# Mutating a nanobody against a ribonucleotide reductase activating protein

Our target is a bacterial anaerobic ribonucleoside-triphosphate reductase activating protein.

Target sequence: MTERKHMIIGGFQKFSLLDYPDKISAIIFTQGCNFRCSYCHNKQLLDENPSASAINPQEIWDFLNKRWKQIDAVVITGGEPTIQPDLIEFMQKIKNSGFLIKLDTNGSNPKVLKEVIELKLADYIAMDIKAPFEKYQDITNSRVDTKKIQESINIIKNSDIKYEFRTTILKTQLSKDDILQIKGLANGARLWFLQKYIPSENLSENSSAELNYSNNEFENFRKIIKDSVSDCFIR

Starting nanobody, numbered sequentially rather than by an antibody scheme: EVKLVESGGGLVQPGGSLRLSCAASGSILSFNLMGWYRQTPGKQRDLVADIASEGITFYGDSVKGRFTISRDNTKNTVYLQMNSLKPEDTAVYYCYGQLGPRPDYWGQGTQVTVSS

Predicted structure:
Amino acid sequence: MTERKHMIIGGFQKFSLLDYPDKISAIIFTQGCNFRCSYCHNKQLLDENPSASAINPQEIWDFLNKRWKQIDAVVITGGEPTIQPDLIEFMQKIKNSGFLIKLDTNGSNPKVLKEVIELKLADYIAMDIKAPFEKYQDITNSRVDTKKIQESINIIKNSDIKYEFRTTILKTQLSKDDILQIKGLANGARLWFLQKYIPSENLSENSSAELNYSNNEFENFRKIIKDSVSDCFIR
Amino acid sequence: EVKLVESGGGLVQPGGSLRLSCAASGSILSFNLMGWYRQTPGKQRDLVADIASEGITFYGDSVKGRFTISRDNTKNTVYLQMNSLKPEDTAVYYCYGQLGPRPDYWGQGTQVTVSS
Repeated sequence: MTERKHMIIGGFQKFSLLDYPDKISAIIFTQGCNFRCSYCHNKQLLDENPSASAINPQEIWDFLNKRWKQIDAVVITGGEPTIQPDLIEFMQKIKNSGFLIKLDTNGSNPKVLKEVIELKLADYIAMDIKAPFEKYQDITNSRVDTKKIQESINIIKNSDIKYEFRTTILKTQLSKDDILQIKGLANGARLWFLQKYIPSENLSENSSAELNYSNNEFENFRKIIKDSVSDCFIR
Repeated sequence: EVKLVESGGGLVQPGGSLRLSCAASGSILSFNLMGWYRQTPGKQRDLVADIASEGITFYGDSVKGRFTISRDNTKNTVYLQMNSLKPEDTAVYYCYGQLGPRPDYWGQGTQVTVSS
């Protein structure tokens, strides 16, 4: 024992049509991340000691218990859910209540992912692939064991679980040569999404355009990735 | 800055009706959930009703069948039609809205008093 025993929940979104494919979901945002990506969408969720009041888990249980007829799925995302000490127990409680679970992850903890898959706790997994392995520490601004990233890709890719890989492409971080190198990291995967950066602040459209490639450039990246996977989409 | 502004409260006799409105202003147009809570002095806020952007509704047990929630996404406005009002419906009614993982947005509240 050296650290907290329970998940810290930094946010809770009660309804979403976008986060679990074809389902109505609630979204749980865990507090804390082991990466420090410079363009993190949820910078307020990076610290393990939240700057704002954490969400009381009982509020989540009360909501799910009252709304089970309206909610098909729970999405667990945030910072990085796999660093939470009781993720497995938390997921089991949600499954026991009759919900589908989608788990979002940066893939840094293959041991937890293997356990989640073996216990059939996730119905859908979304894993980020952030960079070519040689750029992983620079892009995540963190000490990253890329052998673990590769292990997580293989565990998910070879599972019976529905899944997607996701790569957010910033013009300031990833070149076409980087996309060519990323192409091979998940050969044979069923689904890969290439994502435009959407600022967490209300930035001007000019600032967003400076960070994103054009639609035509994204289509070229999609074609590159599509050569190695069954389906690749831009979103 | 996003703001929620309630209107339509007041004094009404038992069995009467009121219609509450809540308009959202600011740059945010797509609340995933809007609704109404109510609070009596010394108690926590209780959910009255809410409605998702796609039209899914939920009602607290004490108001089901008497209250109807609706929303107009083009006006960014939520409405609460309150029929068959009872003295126990007396409370401050707060509009709330949720947008993403951020804390919920709350209105300033409007008083509803049901008294003979």

None of these binders has been made or tested, so every structure and binding effect is a computed prediction.

## Step 1: I28→V + I56→L + F58→R

We begin with I28→V + I56→L + F58→R, a combination predicted to be severely damaging. In the starting design, I56 and F58 of CDR2 both lie against target Q70, and F58 also meets target R67. I28, in CDR1, has no lasting contact. Putting an arginine beside R67 could cause repulsion, but the variant cannot be placed reliably, so that is only an inference. The starting design remains our incumbent, the best so far.

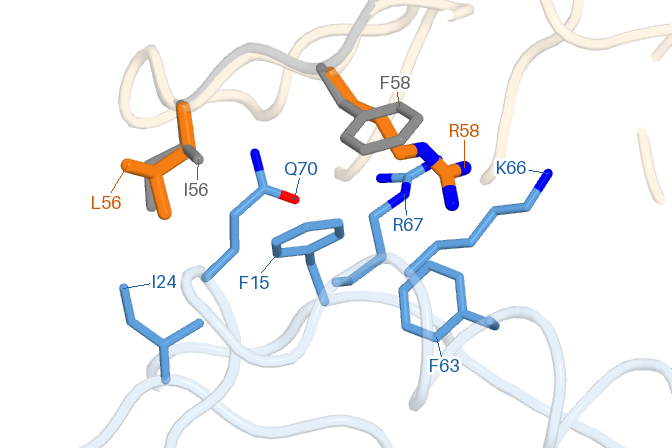
F58→R and I56→L laid onto the earlier pose near target R67 and Q70, with old side chains gray, new ones orange and target residues blue. The close-ups each come from a single predicted structure, whose polar contacts are dashed; the text follows the consensus of the predictions, so the two can differ.

## Step 2: I56→L + D104→N

With I56→L + D104→N, we expect a much weaker binder. D104, in CDR3, forms a salt bridge with target K14, and asparagine keeps its size while removing the charge. Leucine, meanwhile, moves the branch point of the side chain resting on target Q70. Both mutations look conservative, yet together they leave no dependable binding mode. We keep neither.

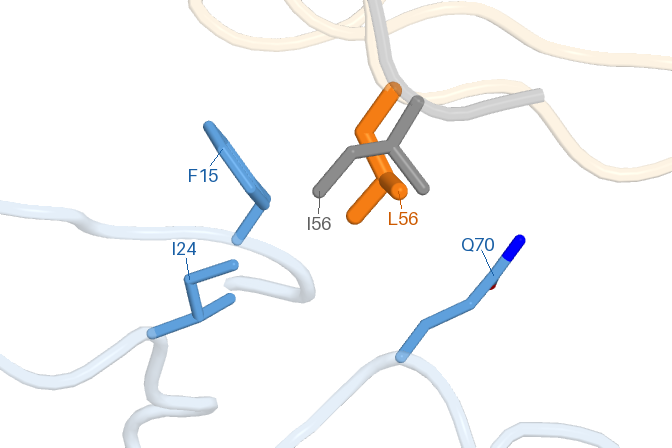
I56→L beside target F15, I24 and Q70.

## Step 3: F58→L + Y96→M + G100→D

Next comes F58→L + Y96→M + G100→D, a far poorer predicted binder. Leucine removes the flat ring lying against target R67 and Q70. In CDR3, Y96 only grazes target K14, and G100 only grazes target Q13. Losing the ring at 58 is a plausible cause, but the new complex is too uncertain to separate the three effects. The incumbent stands.

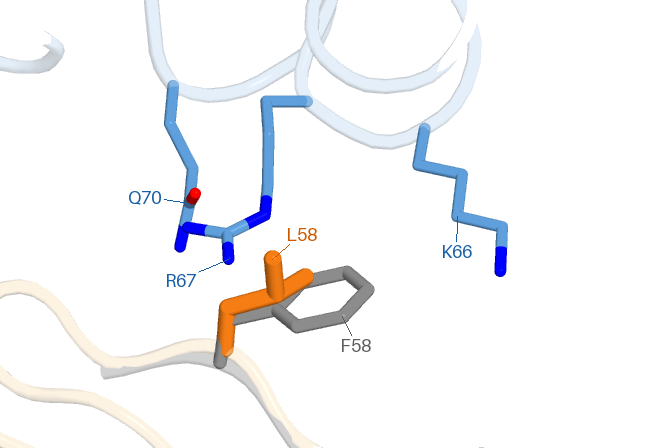
F58→L overlaid on the earlier pose, with target K66, R67 and Q70.

## Step 4: S30→R + P101→Y

The pair S30→R + P101→Y is predicted to be advantageous. In CDR3, P101 rests only on target F29. Tyrosine reaches across target G11, Q13, F29 and L45 and hydrogen-bonds to Q44, so a broad ring with a polar tip seems to suit this partly greasy, partly polar patch.

Position 30, in CDR1, makes no stable contact before or after, which points toward the tyrosine without isolating it. Binder N32 does lose its hydrogen bond to the backbone of target F15. Both mutations go into the new incumbent.

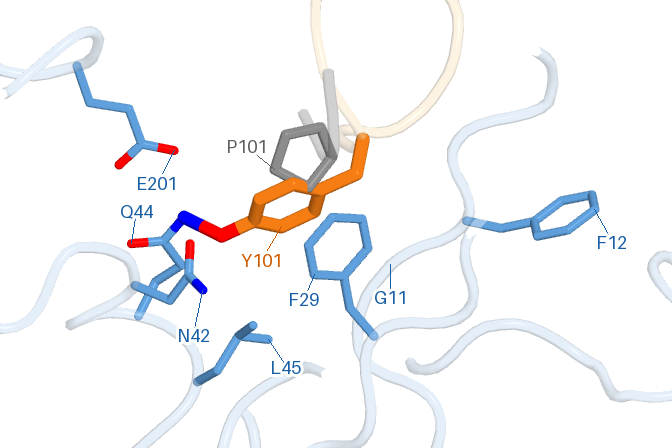
P101→Y among target G11, F29, Q44 and L45.

## Step 5: N32→T + F58→W + Q98→W

Now take N32→T + F58→W + Q98→W, which is expected to bind far more weakly. Q98, in CDR3, hydrogen-bonds to the backbone of target F12 and K14. Its amide can both donate and accept, which tryptophan cannot reproduce. The other mutations alter N32, against target Q13, and enlarge the ring against target R67 and Q70. Lost bonds and crowding are both possible, but no convincing complex emerges, and we discard the set.

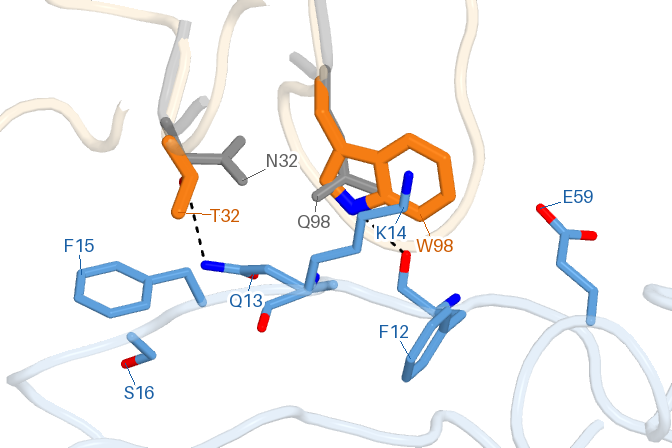
Q98→W and N32→T alongside target F12, Q13, K14 and F15.

## Step 6: D50→W + I56→W + T57→N

Three CDR2 mutations, D50→W + I56→W + T57→N, are together predicted to be highly damaging. D50 forms a salt bridge with target R67. In this incumbent, I56 sits against target F15 and L17, while T57 just brushes Q70. Two tryptophans add considerable bulk and remove the acid, which may explain why the variant finds no clear position on the target. Nothing carries forward.

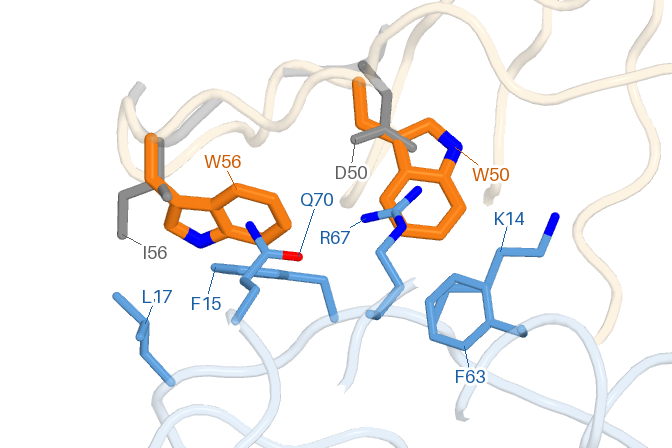
I56→W and D50→W superimposed on the earlier pose near target F15, L17 and R67.

## Step 7: D50→F + A52→M + F58→D

D50→F + A52→M + F58→D gives a much poorer predicted binder. Notice that the acid and the ring serving target R67 trade places, while little A52, against target F15, grows into methionine. The resulting pose is unreliable. Perhaps R67 needs its partners in their original geometry, or perhaps methionine has no room. We stay with the incumbent.

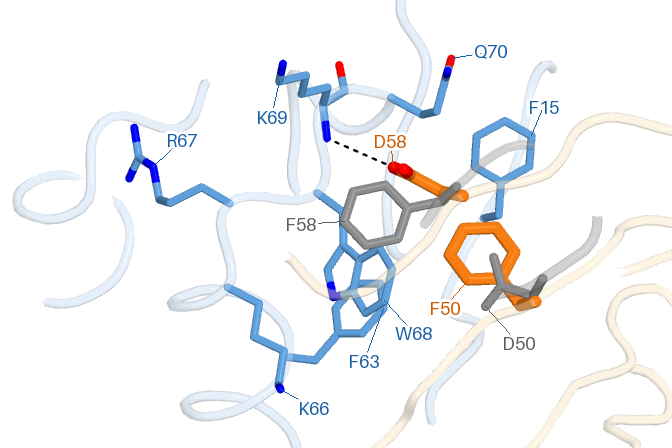
F58→D and D50→F with target F15, K66, R67 and Q70.

## Step 8: I56→L + Y101→T + R102→Y

For I56→L + Y101→T + R102→Y, the prediction is a far weaker binder. Threonine is probably too short to cover the target patch that Y101 spans, including F29 and L45. Leucine also reshapes the side chain meeting target F15 and L17, whereas R102, in CDR3, has no persistent contact in this incumbent. There is no trustworthy structure to check these ideas against, and we set the variant aside.

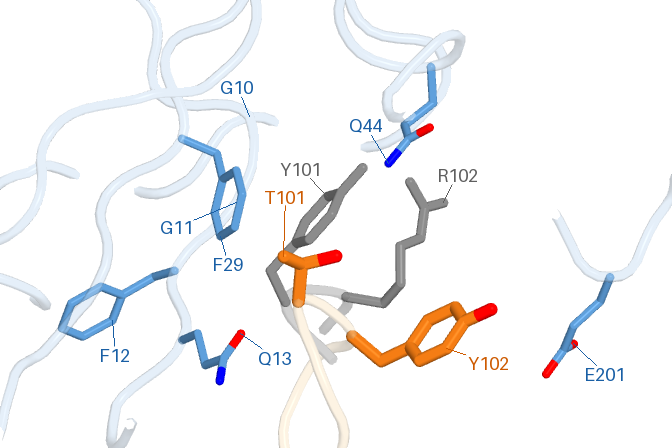
Y101→T and R102→Y near target G11, Q13, F29 and Q44.

## Step 9: F58→Q + G100→N

F58→Q + G100→N is predicted to be very damaging. Glutamine offers target R67 and Q70 a flexible polar chain in place of an aromatic face, and arginine often stacks well on such faces. G100 scarcely meets target Q13, although replacing glycine can restrict a loop. With the binding mode unresolved, either mutation could be responsible. The incumbent holds.

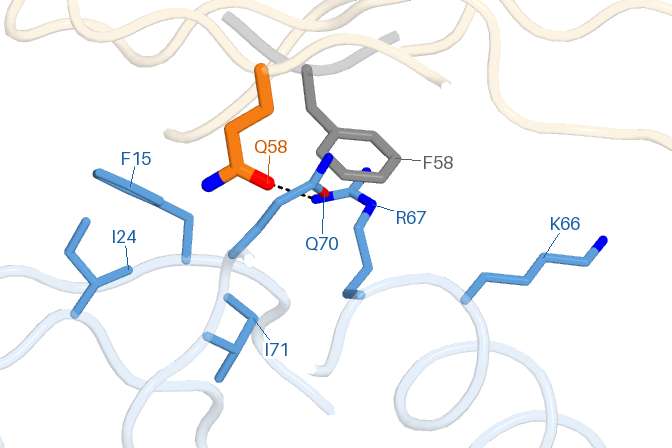
F58→Q next to target K66, R67 and Q70.

## Step 10: L29→F + L99→R + G100→D

With L29→F + L99→R + G100→D, we expect a much stronger binder. Neither leucine has a steady partner, but both replacements reach target E201. Binder F29, in CDR1, leans against it, and R99, in CDR3, adds both packing and a salt bridge. D100 only skims target F12 and Q13.

The surroundings adjust too. Binder N32 regains its bond to the backbone of target F15, and Y96 now packs against target K14 and hydrogen-bonds to it. In exchange, N32 and Q98 ease off target Q13, and L33 off target F15. The new charge pair is an attractive explanation, though no mutation is tested alone. All three enter the incumbent.

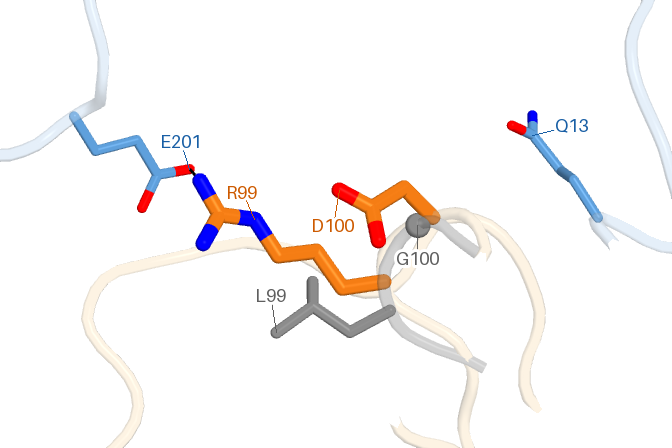
G100→D and L99→R with target Q13 and E201.

## Step 11: I56→W + F58→Q + R102→V

Here I56→W + F58→Q + R102→V yields a far poorer predicted binder. In the current incumbent, R102 hydrogen-bonds to the backbone of target G10 and Q44, something valine's side chain cannot do. CDR2 also gains bulk beside target F15 and L17 and loses its ring against R67 and Q70. Disturbing both loops may be why no credible pose appears. We drop all three mutations.

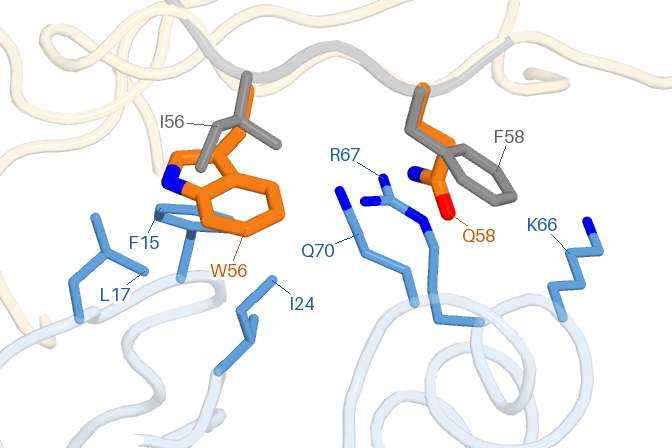
I56→W and F58→Q placed on the earlier pose by target F15, L17, R67 and Q70.

## Step 12: E54→L + Y101→N

Consider E54→L + Y101→N, which is predicted to be strongly damaging. E54, in CDR2, touches target L17, where leucine would seem a reasonable neighbor. Y101 by now covers target G11, Q13, F29, N42, Q44 and L45, hydrogen-bonds to N42 and Q44, and pairs its backbone with that of F12. Shrinking it to asparagine is the likelier culprit, although the variant's placement is uncertain. The incumbent is unchanged.

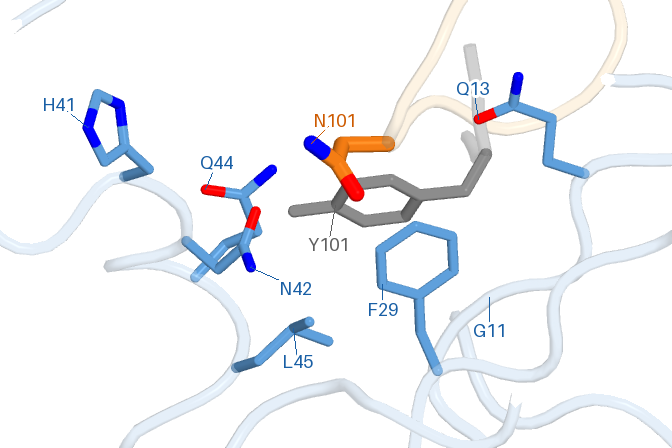
Y101→N overlaid on the earlier pose among target F29, N42, Q44 and L45.

## Step 13: R30→P + D100→V + Y101→S

R30→P + D100→V + Y101→S is expected to make a much weaker binder. This time we can inspect the new contacts. Serine only brushes target Q13 and N42, leaving the tyrosine's patch largely empty, and neighboring R102 lets go of target Q44. P30 stays out of contact, and V100 hardly reaches target Q13. Binder L33 and Q98 recover some packing, apparently too little to compensate, so we keep the incumbent.

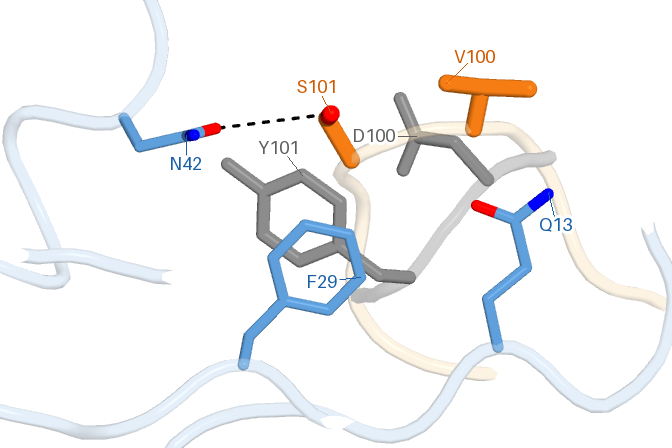
Y101→S and D100→V near target Q13, F29 and N42, with the old binder laid onto the new pose.

## Step 14: D100→E + Y101→F + R102→Y

Within CDR3, D100→E + Y101→F + R102→Y is predicted to be severely damaging. Phenylalanine still covers target G11, F29, Q44 and L45, but it lacks the hydroxyl, and the hydrogen bonds to N42 and Q44 disappear. Y102 keeps none of the arginine's contacts.

E100 takes over the backbone bond to target F12 and meets Q13 and F29. Among other shifts, framework Y37 loses its hydrogen bond to target K14, and binder A52 and I56 leave target F15. Packing seems unable to replace the lost polar network, and the incumbent stays.

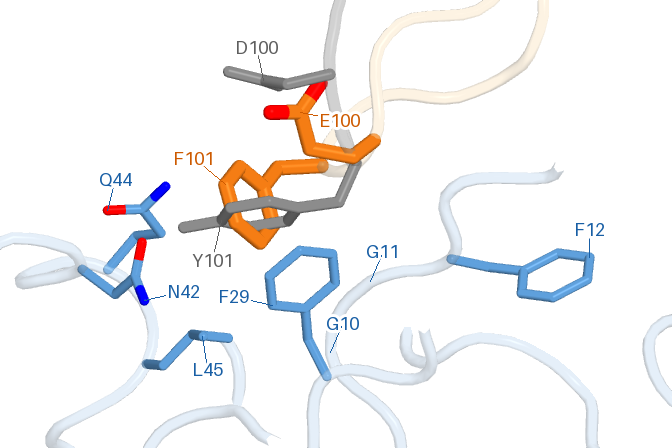
Y101→F and D100→E with target F12, F29, N42 and Q44.

## Step 15: L33→R + Q98→V + D100→K

From L33→R + Q98→V + D100→K we get a much poorer predicted binder. L33, in CDR1, lies against target K14, so arginine would bring like charges together. Valine removes the amide of Q98, which bonds to the backbone of target F12 and K14, and lysine reverses the charge at 100. Each could hurt, but without a reliable complex we cannot apportion blame. None is retained.

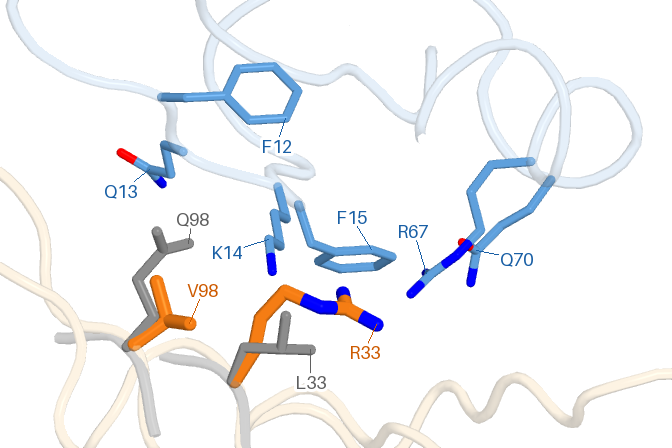
Q98→V and L33→R set onto the earlier pose near target F12, K14 and F15.

## Step 16: N32→Q + D100→E + Y101→F

The combination N32→Q + D100→E + Y101→F is expected to bind far more weakly. The longer Q32 loses the hydrogen bond to the backbone of target F15, while E100 remains at the margin. F101 preserves most of the packing but none of the tyrosine's hydrogen bonds, and R102, though unmutated, releases target G10 and Q44. The tyrosine hydroxyl may help organize this loop, although Y101→F never appears alone. We keep the incumbent.

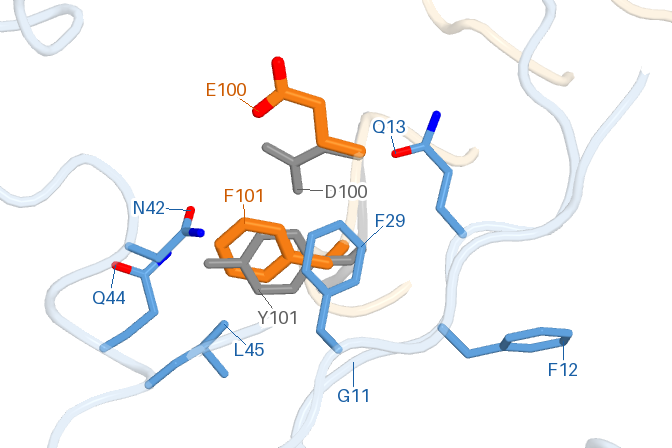
Y101→F and D100→E beside target Q13, F29, N42 and Q44.

## Step 17: E54→I + F58→E + R99→H

E54→I + F58→E + R99→H is predicted to be highly damaging. E58 does form salt bridges with target K66 and R67, but the pose shifts, and binder D50 switches from target R67 to K14. H99 loses the salt bridge to target E201, positions 54 and 56 leave target L17, and Y37 no longer bonds to K14. The new charge pairs apparently fail to repay those losses, so the incumbent remains.

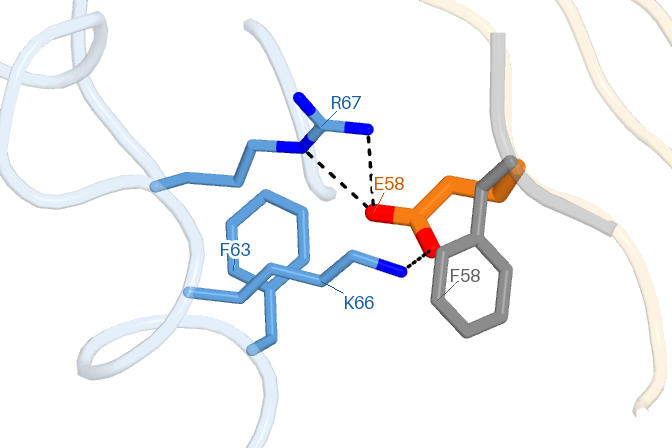
F58→E with target F63, K66 and R67, the old binder laid onto the new pose.

## What this target wants from a binder

The best design is the incumbent from step 10, carrying L29→F + S30→R + L99→R + G100→D + P101→Y. It is a far better predicted binder than the start, with a confidently modelled interface.

Final sequence: EVKLVESGGGLVQPGGSLRLSCAASGSIFRFNLMGWYRQTPGKQRDLVADIASEGITFYGDSVKGRFTISRDNTKNTVYLQMNSLKPEDTAVYYCYGQRDYRPDYWGQGTQVTVSS

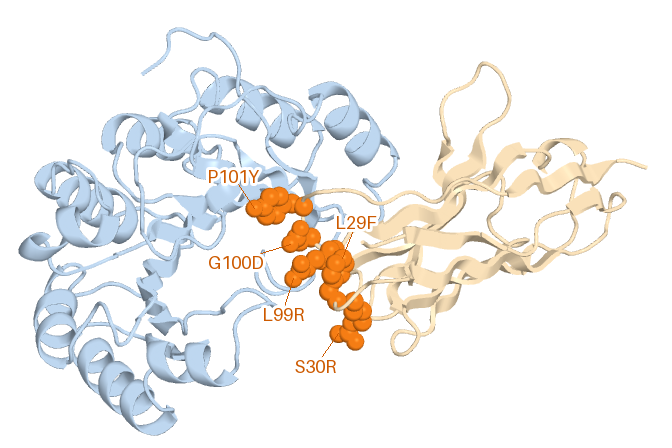
The whole final complex, with the target pale blue, the binder pale orange and side chains that differ from the start as orange spheres.

In CDR3, the predictions favor tyrosine at 101, combining a ring for target F29 and L45 with hydrogen bonds to N42 and Q44. They favor arginine at 99 for target E201, and polar side chains that can reach the target's backbone: glutamine at 98, arginine at 102 and, in CDR1, asparagine at 32. Binder F29 adds packing on E201, while L33, Y37 and Y96 surround target K14. Binder R30 and D100 have little direct contact, so their contributions remain unclear.

In CDR2, the favored pattern is an acid at 50 for target R67, phenylalanine at 58 against R67 and Q70, and alanine at 52 and isoleucine at 56 for the hydrophobic patch of target F15 and L17, with E54 alongside.

The predictions argue against shrinking Y101 or removing its hydroxyl, replacing F58, crowding CDR2, and giving up established salt bridges or backbone hydrogen bonds. Because every step combines mutations, these preferences are inferences, best supported where different variants tell the same story.